# Mutating a minibinder against a Nocardia recombinase-type protein

The target is a resolvase/invertase-type recombinase catalytic domain-containing protein from Nocardia.

Target sequence: MPPAPVSPAERTAGTPTAIGILRQDISGRHRRRDERIVEWLAQRWGYELPALLIVDDTELAPTLLLIEHIRAAAADAVIAPDREHIWPARRAVTELCDLILAGSEKTWPRGYHWPPFGYAEDELTVARPRGLTTGYRILG

Starting binder sequence: MSKKEREKMKKELEEIIDELFGILDELHKLRGKVKEMKEKTKSPEAKEKYTTIKVVIAYLQEQTFEVVKKIKKIIS

Predicted starting complex, target first:
Amino acid sequence: MPPAPVSPAERTAGTPTAIGILRQDISGRHRRRDERIVEWLAQRWGYELPALLIVDDTELAPTLLLIEHIRAAAADAVIAPDREHIWPARRAVTELCDLILAGSEKTWPRGYHWPPFGYAEDELTVARPRGLTTGYRILG
Amino acid sequence: MSKKEREKMKKELEEIIDELFGILDELHKLRGKVKEMKEKTKSPEAKEKYTTIKVVIAYLQEQTFEVVKKIKKIIS
Repeated sequence: MPPAPVSPAERTAGTPTAIGILRQDISGRHRRRDERIVEWLAQRWGYELPALLIVDDTELAPTLLLIEHIRAAAADAVIAPDREHIWPARRAVTELCDLILAGSEKTWPRGYHWPPFGYAEDELTVARPRGLTTGYRILG
Repeated sequence: MSKKEREKMKKELEEIIDELFGILDELHKLRGKVKEMKEKTKSPEAKEKYTTIKVVIAYLQEQTFEVVKKIKKIIS
């Protein structure tokens, strides 16, 4: 279960800032819907949204591009439409700011402790080889 | 490619996947160590540098796992 969201109303220092992000290859023909979902959550939750990054498969390092924008804006959160747009970057994002999924309205706060790779079934289609590592295999 | 050759390739690639998970575990441990270093310092400048190191390590973990996924697709 993701941790409880940190509401913008708990912040007394100005309007919080968010960077939006979506992947064109995930959205496809639903790109405008996904843009609106992100913009609408930002508006409803009181975030300034100076940028909404639309990344396609020609971007060599989309996570690094996102990190650059987070730092430049001193963003308090990243908002994505749903997990498919952002999930590989979640650990890097939460080192810097909150991660918000607009569709499900779920938030992982800055500093969230993610499990190691290979232990959460919903992250992997590949289980760790049994008996070949020191790790524990999570059966799915 | 023969059935014997395919099975040998699969076994060898599974061993590579095992090594990659070992690397992922070590990177996870290193992020933990840097987290402790960040918590111990009183310097805001040092805290920011430790955060940058943790972000880079997280990116390395992401890329390492992408290799695991590619190898698994090859042997599937």

Every structure and outcome here comes from a structure prediction model, and no binding was measured.

## E62H

What happens when histidine replaces Glu62 in the binder's second helix?

Prediction: The variant is predicted to bind far worse than the starting design, which remains the current lead. Glu62 hydrogen-bonds to target Thr63 and rests against target Pro88. With histidine, the binder has no reliable placement. A rigid ring may fit poorly where a flexible polar chain did.

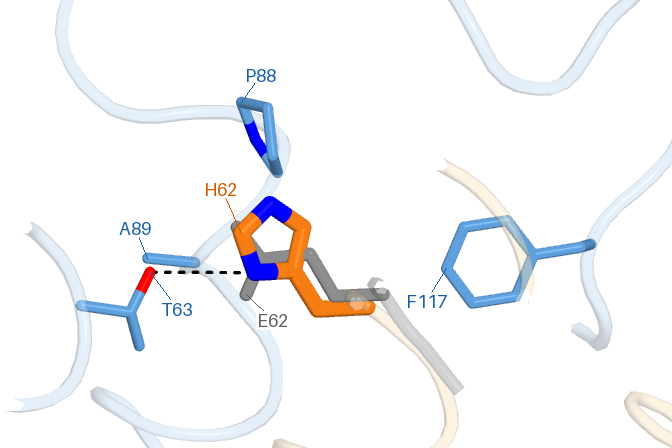
E62H near target Thr63, Pro88, Ala89 and Phe117, with the old side chain gray, the new one orange and target residues blue. Each close-up shows one of several predicted models, with close polar atoms joined by dashes; the description keeps to bonds found in a majority of the models.

## Q61N

How does the binder respond to shortening Gln61, also in helix 2, to asparagine?

Prediction: It underperforms badly in silico, and Q61N is dropped. Gln61 lies against the target's Phe117, whereas the variant cannot be positioned with confidence. Asparagine keeps the amide but is a methylene shorter, so reach may matter here.

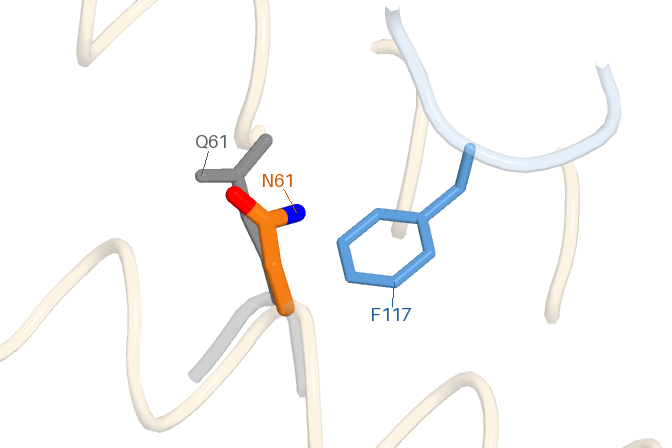
Q61N beside target Phe117.

## T52L

What does leucine do in place of the binder's Thr52, in helix 2?

Prediction: The variant comes out about level, and the current lead stands. Threonine's hydrogen bond to target Arg71 gives way to leucine packing against the same arginine, perhaps an even trade. Binder Ile17 and Phe21 also lose touch with target Pro129, at no evident net cost.

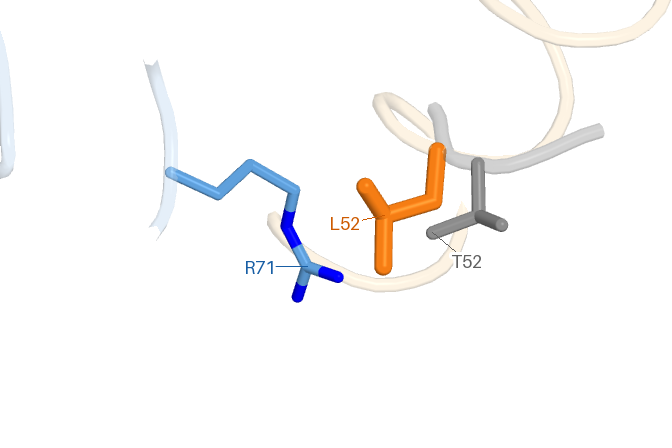
T52L beside target Arg71.

## E62I

How does isoleucine fare at binder position 62?

Prediction: E62I falls far behind in the prediction and is discarded. Glutamate's contacts with target Thr63 and Pro88 are replaced by an uncertain binding mode. Isoleucine branches close to the backbone and has no polar tip, either of which could be unsuitable here.

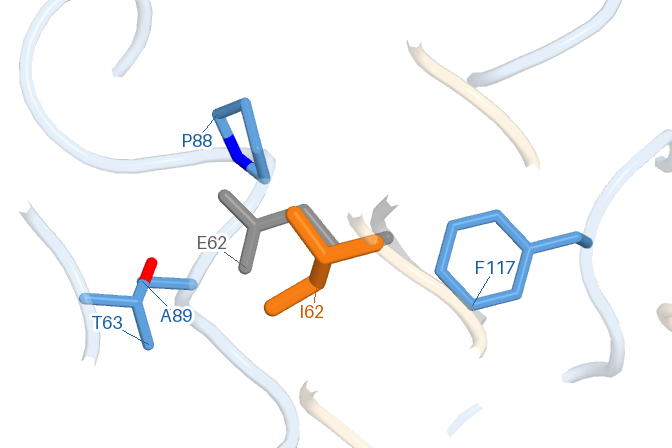
E62I near target Thr63, Pro88, Ala89 and Phe117.

## L24R/R31K

What follows when binder Leu24 becomes arginine and Arg31 becomes lysine, both in helix 1?

Prediction: Modelled binding is much worse, so neither mutation is kept. In the current lead, Leu24 touches target Phe117, while Arg31 forms a salt bridge with target Glu95 near the like-charged target Arg91. The variant has no dependable placement. Putting a charge into a hydrophobic contact is a plausible cause, but the two mutations are not separated.

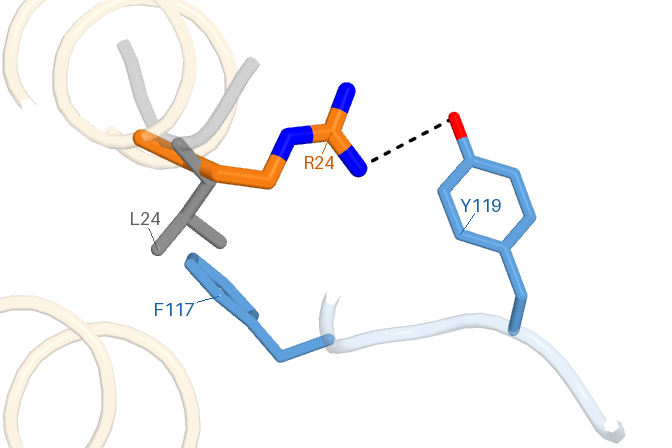
L24R near target Phe117 and Tyr119.

## E62Q

What is the effect of turning the binder's Glu62 into glutamine?

Prediction: It performs about as well in silico, and the current lead is unchanged. Gln62 loses the hydrogen bond to target Thr63 but stays against Pro88 and also reaches Phe117. Neither the charge nor that bond seems essential, which suggests that glutamate's length and shape matter more.

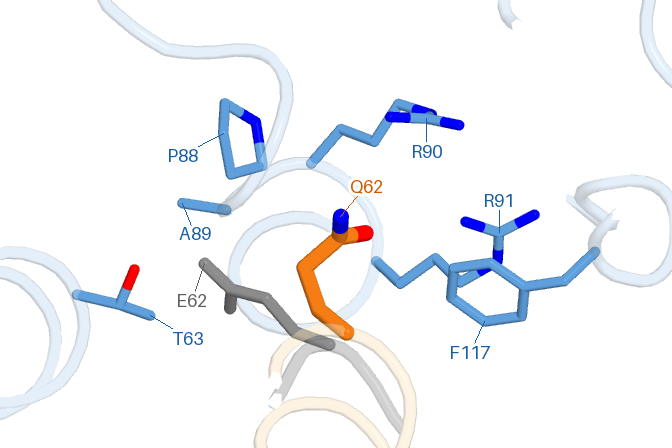
E62Q near target Thr63, Pro88, Arg91 and Phe117.

## I17V/K54Y

How does the binder do with valine for Ile17 in helix 1 and tyrosine for Lys54 in helix 2?

Prediction: The pair is predicted to bind far worse and is set aside. Ile17 touches target Pro129, and Lys54 lies along target Glu95, forming a salt bridge. The model finds no convincing arrangement for the variant. T52L lost the Ile17 contact without evident harm, so the bulky tyrosine is the likelier culprit, though this is unproven.

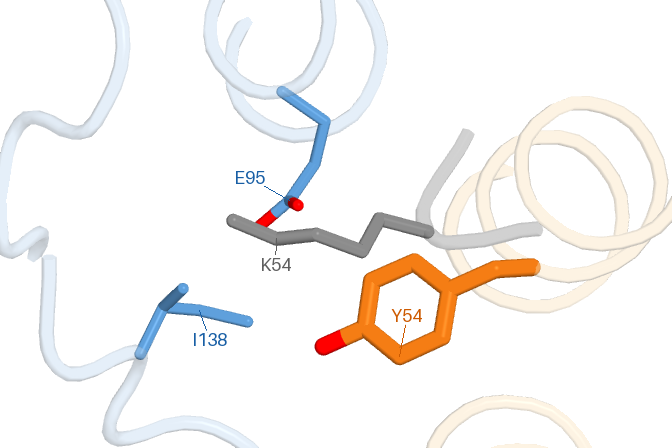
K54Y near target Glu95 and Ile138.

## Q61L/E62Q

What if the binder takes leucine at 61 together with glutamine at 62?

Prediction: This variant trails far behind in the prediction and is not retained. Its placement is too uncertain to show what replaces Gln61 on target Phe117, or Glu62 on target Thr63 and Pro88. Since E62Q alone was neutral, the loss points to Q61L or the combination. Even beside an aromatic ring, a branched hydrophobe may not substitute for a long polar chain.

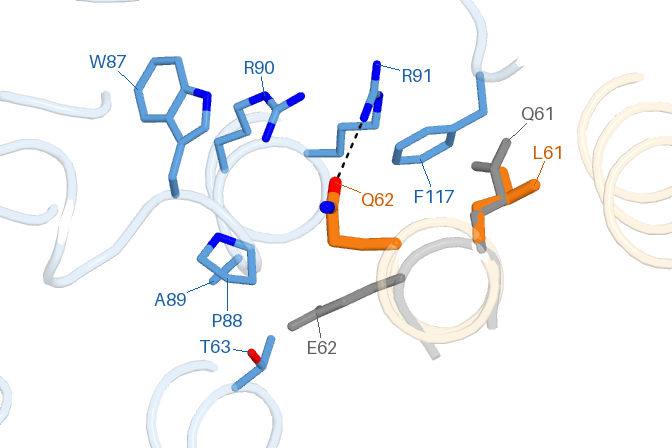
Q61L/E62Q near target Thr63, Pro88, Arg91 and Phe117.

## E14D

What comes of shortening the binder's Glu14, in helix 1, to aspartate?

Prediction: Computed binding is essentially unchanged, and Glu14 stays. Neither side chain makes lasting contact with the target, which probably explains the indifference.

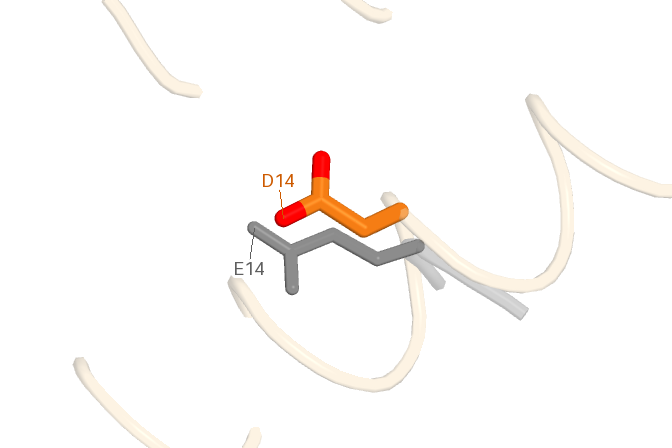
E14D, with no target residue near enough to draw.

## T52D

How does aspartate compare with threonine at binder position 52?

Prediction: T52D outperforms the starting design by a wide margin in silico and becomes the current lead. The hydrogen bond to target Arg71 becomes a salt bridge. Leucine made no difference here, so pairing a negative charge with the arginine is the likely source of the gain. Elsewhere, binder Glu62 now also packs against target Thr63, while binder Ile17 leaves target Pro129.

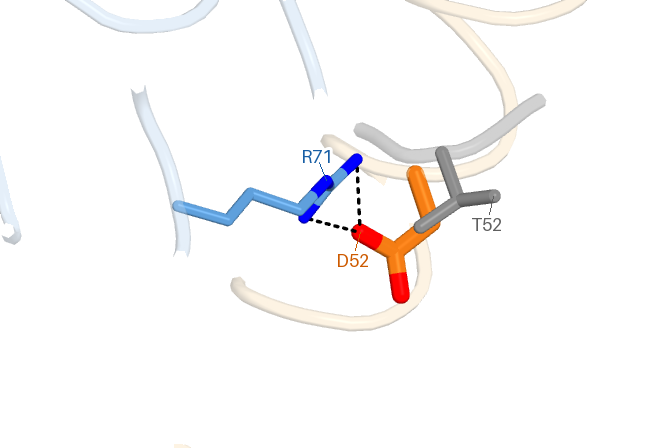
T52D beside target Arg71.

## V55E/A58S

What happens when binder Val55 becomes glutamate and Ala58 becomes serine, both in helix 2?

Prediction: The variant is expected to bind much worse, and both mutations are dropped. Val55 nestles among target Ile67, Glu95 and Leu96, and Ala58 sits against target Arg91 and Ala92. No trustworthy complex emerges for the variant. Polar groups are probably costly in this snug patch, especially an acid near Glu95, but either mutation could be responsible.

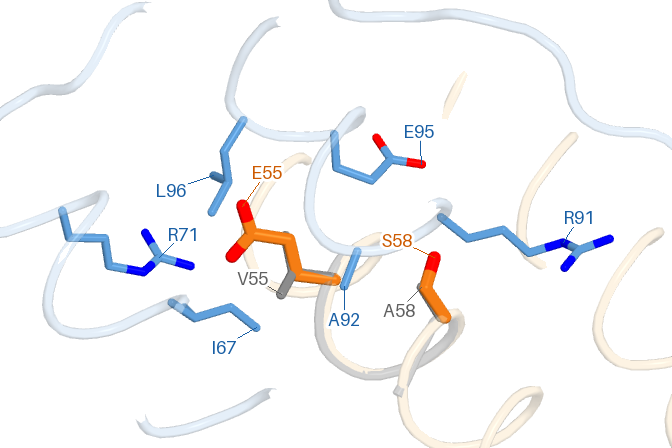
V55E/A58S laid onto the earlier design's pose, near target Ile67, Arg91, Ala92, Glu95 and Leu96.

## K35R/K54L

What do arginine for Lys35 in helix 1 and leucine for Lys54 in helix 2 do to the binder?

Prediction: The pair comes out ahead in the prediction and joins T52D in the current lead. Lys35 only grazed target His113, whereas Arg35 lies against it, hydrogen-bonds to it and forms a salt bridge with target Glu95. Leu54 gives up lysine's salt bridge to Glu95 but keeps the packing. Arginine's broad guanidinium group may take over the charge pairing, though neither mutation can be credited alone.

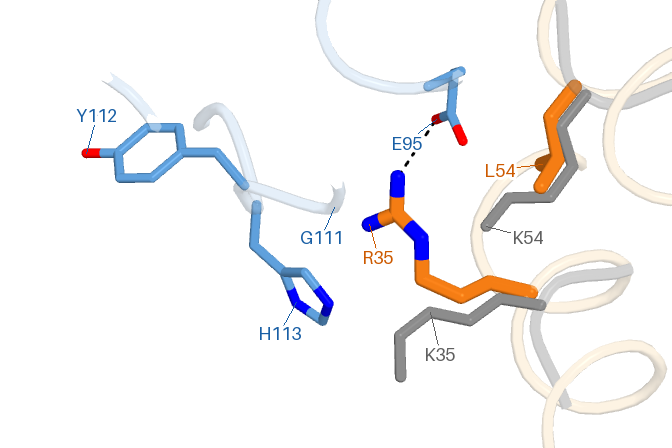
K35R/K54L near target Glu95, Gly111, Tyr112 and His113.

## E62D/K72N

How does the binder fare with aspartate at 62 and asparagine for Lys72, further along helix 2?

Prediction: It underperforms heavily in silico, leaving the current lead in place. Asp62 keeps target Pro88 but abandons Thr63 for packing and a salt bridge with Arg91. Asn72 touches target Val126, as lysine did. Binder Phe21 loses target Phe117, while binder Phe65 and Glu66 gain target Leu124 and Pro88, respectively. The larger rearrangement is at 62, making it the likelier cause.

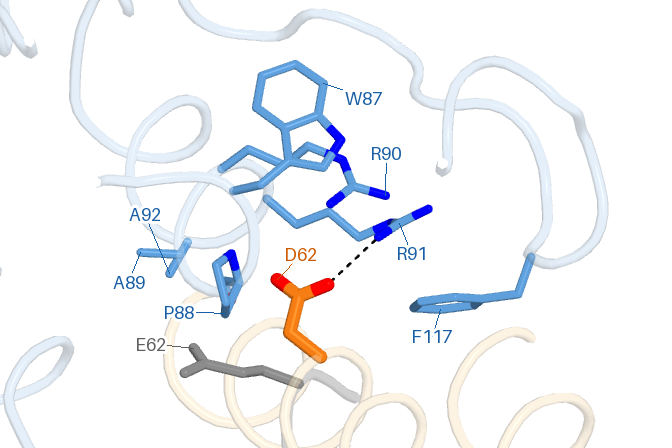
E62D near target Pro88, Arg91, Ala92 and Phe117.

## E62D/F65E

What results from pairing E62D with glutamate in place of the binder's Phe65, in helix 2?

Prediction: The variant is predicted to bind worse and is not adopted. Asp62 leaves target Thr63, forms a salt bridge with Arg91 and hydrogen-bonds to the backbone of Arg91 and Ala92. Glu65 trades phenylalanine's packing on target Phe117 and Val126 for salt bridges with Arg90 and Arg91 and a hydrogen bond to Gly118's backbone. The binder shifts, moving its Gln61 from Phe117 to Arg91. The new polar contacts apparently cannot repay the lost packing.

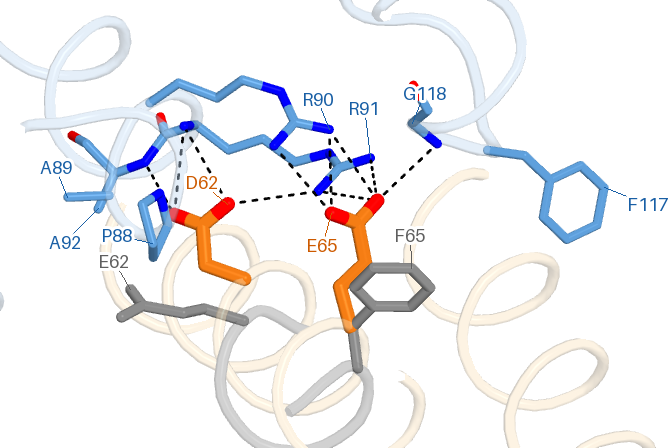
E62D/F65E near target Arg90, Arg91, Phe117 and Gly118.

## Q61E/E62D

What about glutamate at binder position 61 alongside aspartate at 62?

Prediction: The combination lands far behind in the prediction and is discarded. Glu61 leaves target Phe117 and Asp62 leaves target Thr63, both forming salt bridges with target Arg91. Binder Val55 also loses its packing on target Glu95. Converging on Arg91 may pull helix 2 from a better fit.

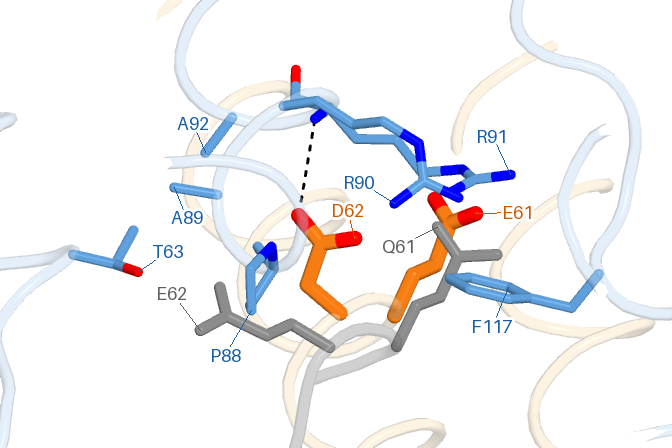
Q61E/E62D near target Thr63, Pro88, Arg91 and Phe117.

## R31K/Q61E

How does the binder respond to lysine at 31 combined with glutamate at 61?

Prediction: Modelled binding is about the same, so the current lead stays. Lys31 loses arginine's salt bridge to target Glu95 and remains near target Arg91. Glu61 rests on target Phe117 as glutamine did, consistent with length and shape mattering at 61. Unless the effects cancel, both mutations are tolerated, which casts further suspicion on L24R in L24R/R31K.

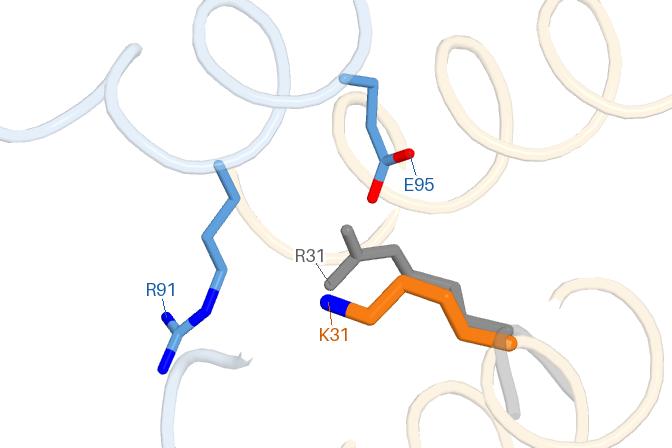
R31K near target Arg91 and Glu95.

## E62D

What does aspartate at binder position 62 do on its own?

Prediction: E62D is predicted to bind far worse and is rejected. Asp62 still touches target Pro88 and gains a salt bridge with Arg91, but loses both the hydrogen bond and the packing with Thr63. Binder Glu66 also meets Pro88. Because glutamine was tolerated without that hydrogen bond, the shorter chain is the likelier problem. This mutation alone could account for the earlier losses in variants carrying it.

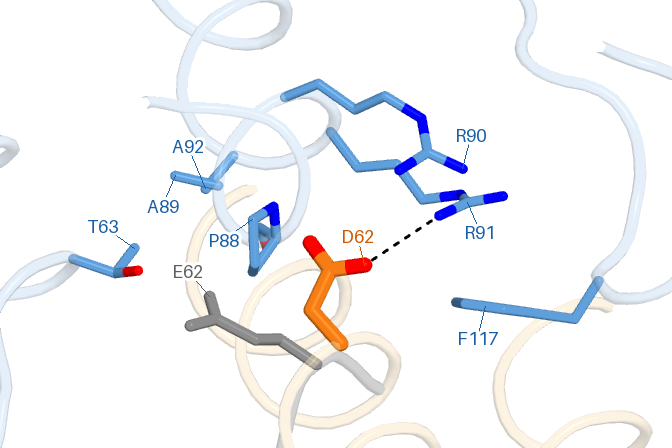
E62D near target Thr63, Pro88, Arg91 and Phe117.

## L24A/E62D

What happens when E62D is combined with trimming the binder's Leu24 to alanine?

Prediction: The variant greatly underperforms in silico, and neither mutation is carried forward. Ala24 no longer reaches target Phe117, and Asp62 again swaps target Thr63 for Arg91. The binder shifts: its Gln61 leaves Phe117 and, along with its Phe65, meets Arg91. Losing leucine may loosen the packing around Phe117, but E62D is so damaging alone that the cost of L24A is unclear.

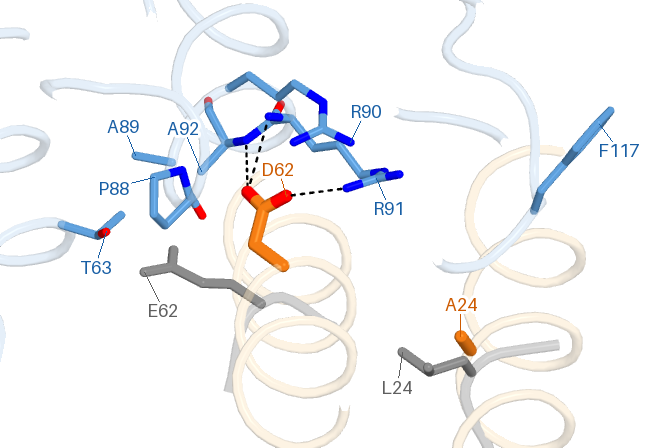
L24A/E62D near target Thr63, Pro88, Arg91 and Phe117.

## The final design

The best design overall carries K35R/T52D/K54L. It is predicted to bind far better than the start, with a confidently modelled interface.

Final binder sequence: MSKKEREKMKKELEEIIDELFGILDELHKLRGKVREMKEKTKSPEAKEKYTDILVVIAYLQEQTFEVVKKIKKIIS

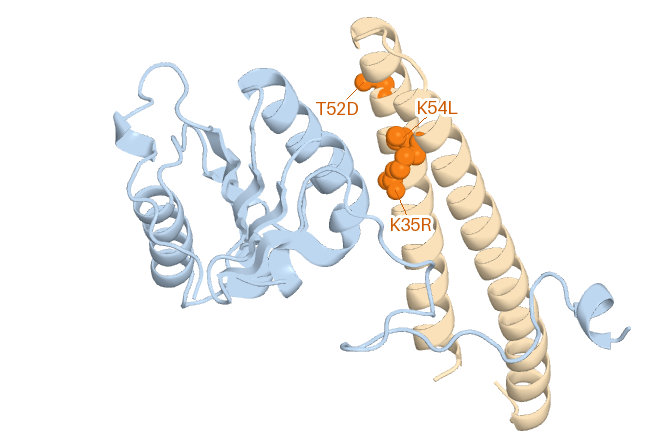
The final complex, with the target pale blue, the binder pale orange and the side chains that differ from the start as orange spheres.

## What this target wants from a binder

The predictions favor an acid at binder position 52 facing target Arg71, the clearest gain from a single mutation. They also favor Arg35 with Leu54, tested only together, around target Glu95 and His113.

Along binder helix 2, they favor keeping small nonpolar side chains at 55 and 58, against the target's Ile67, Ala92 and Leu96. Positions 61 and 62 appear to need long, flexible polar side chains, glutamine or glutamate. Binder Phe21, Leu24 and Phe65 supply hydrophobic packing around target Phe117 that seems worth preserving, although none was mutated alone.

Other binder contacts persist but were never varied: Asp25 pairs with target Arg128, His28 rests on target Pro116, and Tyr59 lies against target Thr63 and Leu64.

The predictions disfavor asparagine at 61 and histidine, isoleucine or aspartate at 62. On evidence from paired mutations, they also disfavor leucine at 61, tyrosine at 54, and charges at 24 or 55. Target Arg91 is a tempting partner for acids, yet every variant that formed a salt bridge with it, all of them carrying E62D, came out behind in the prediction.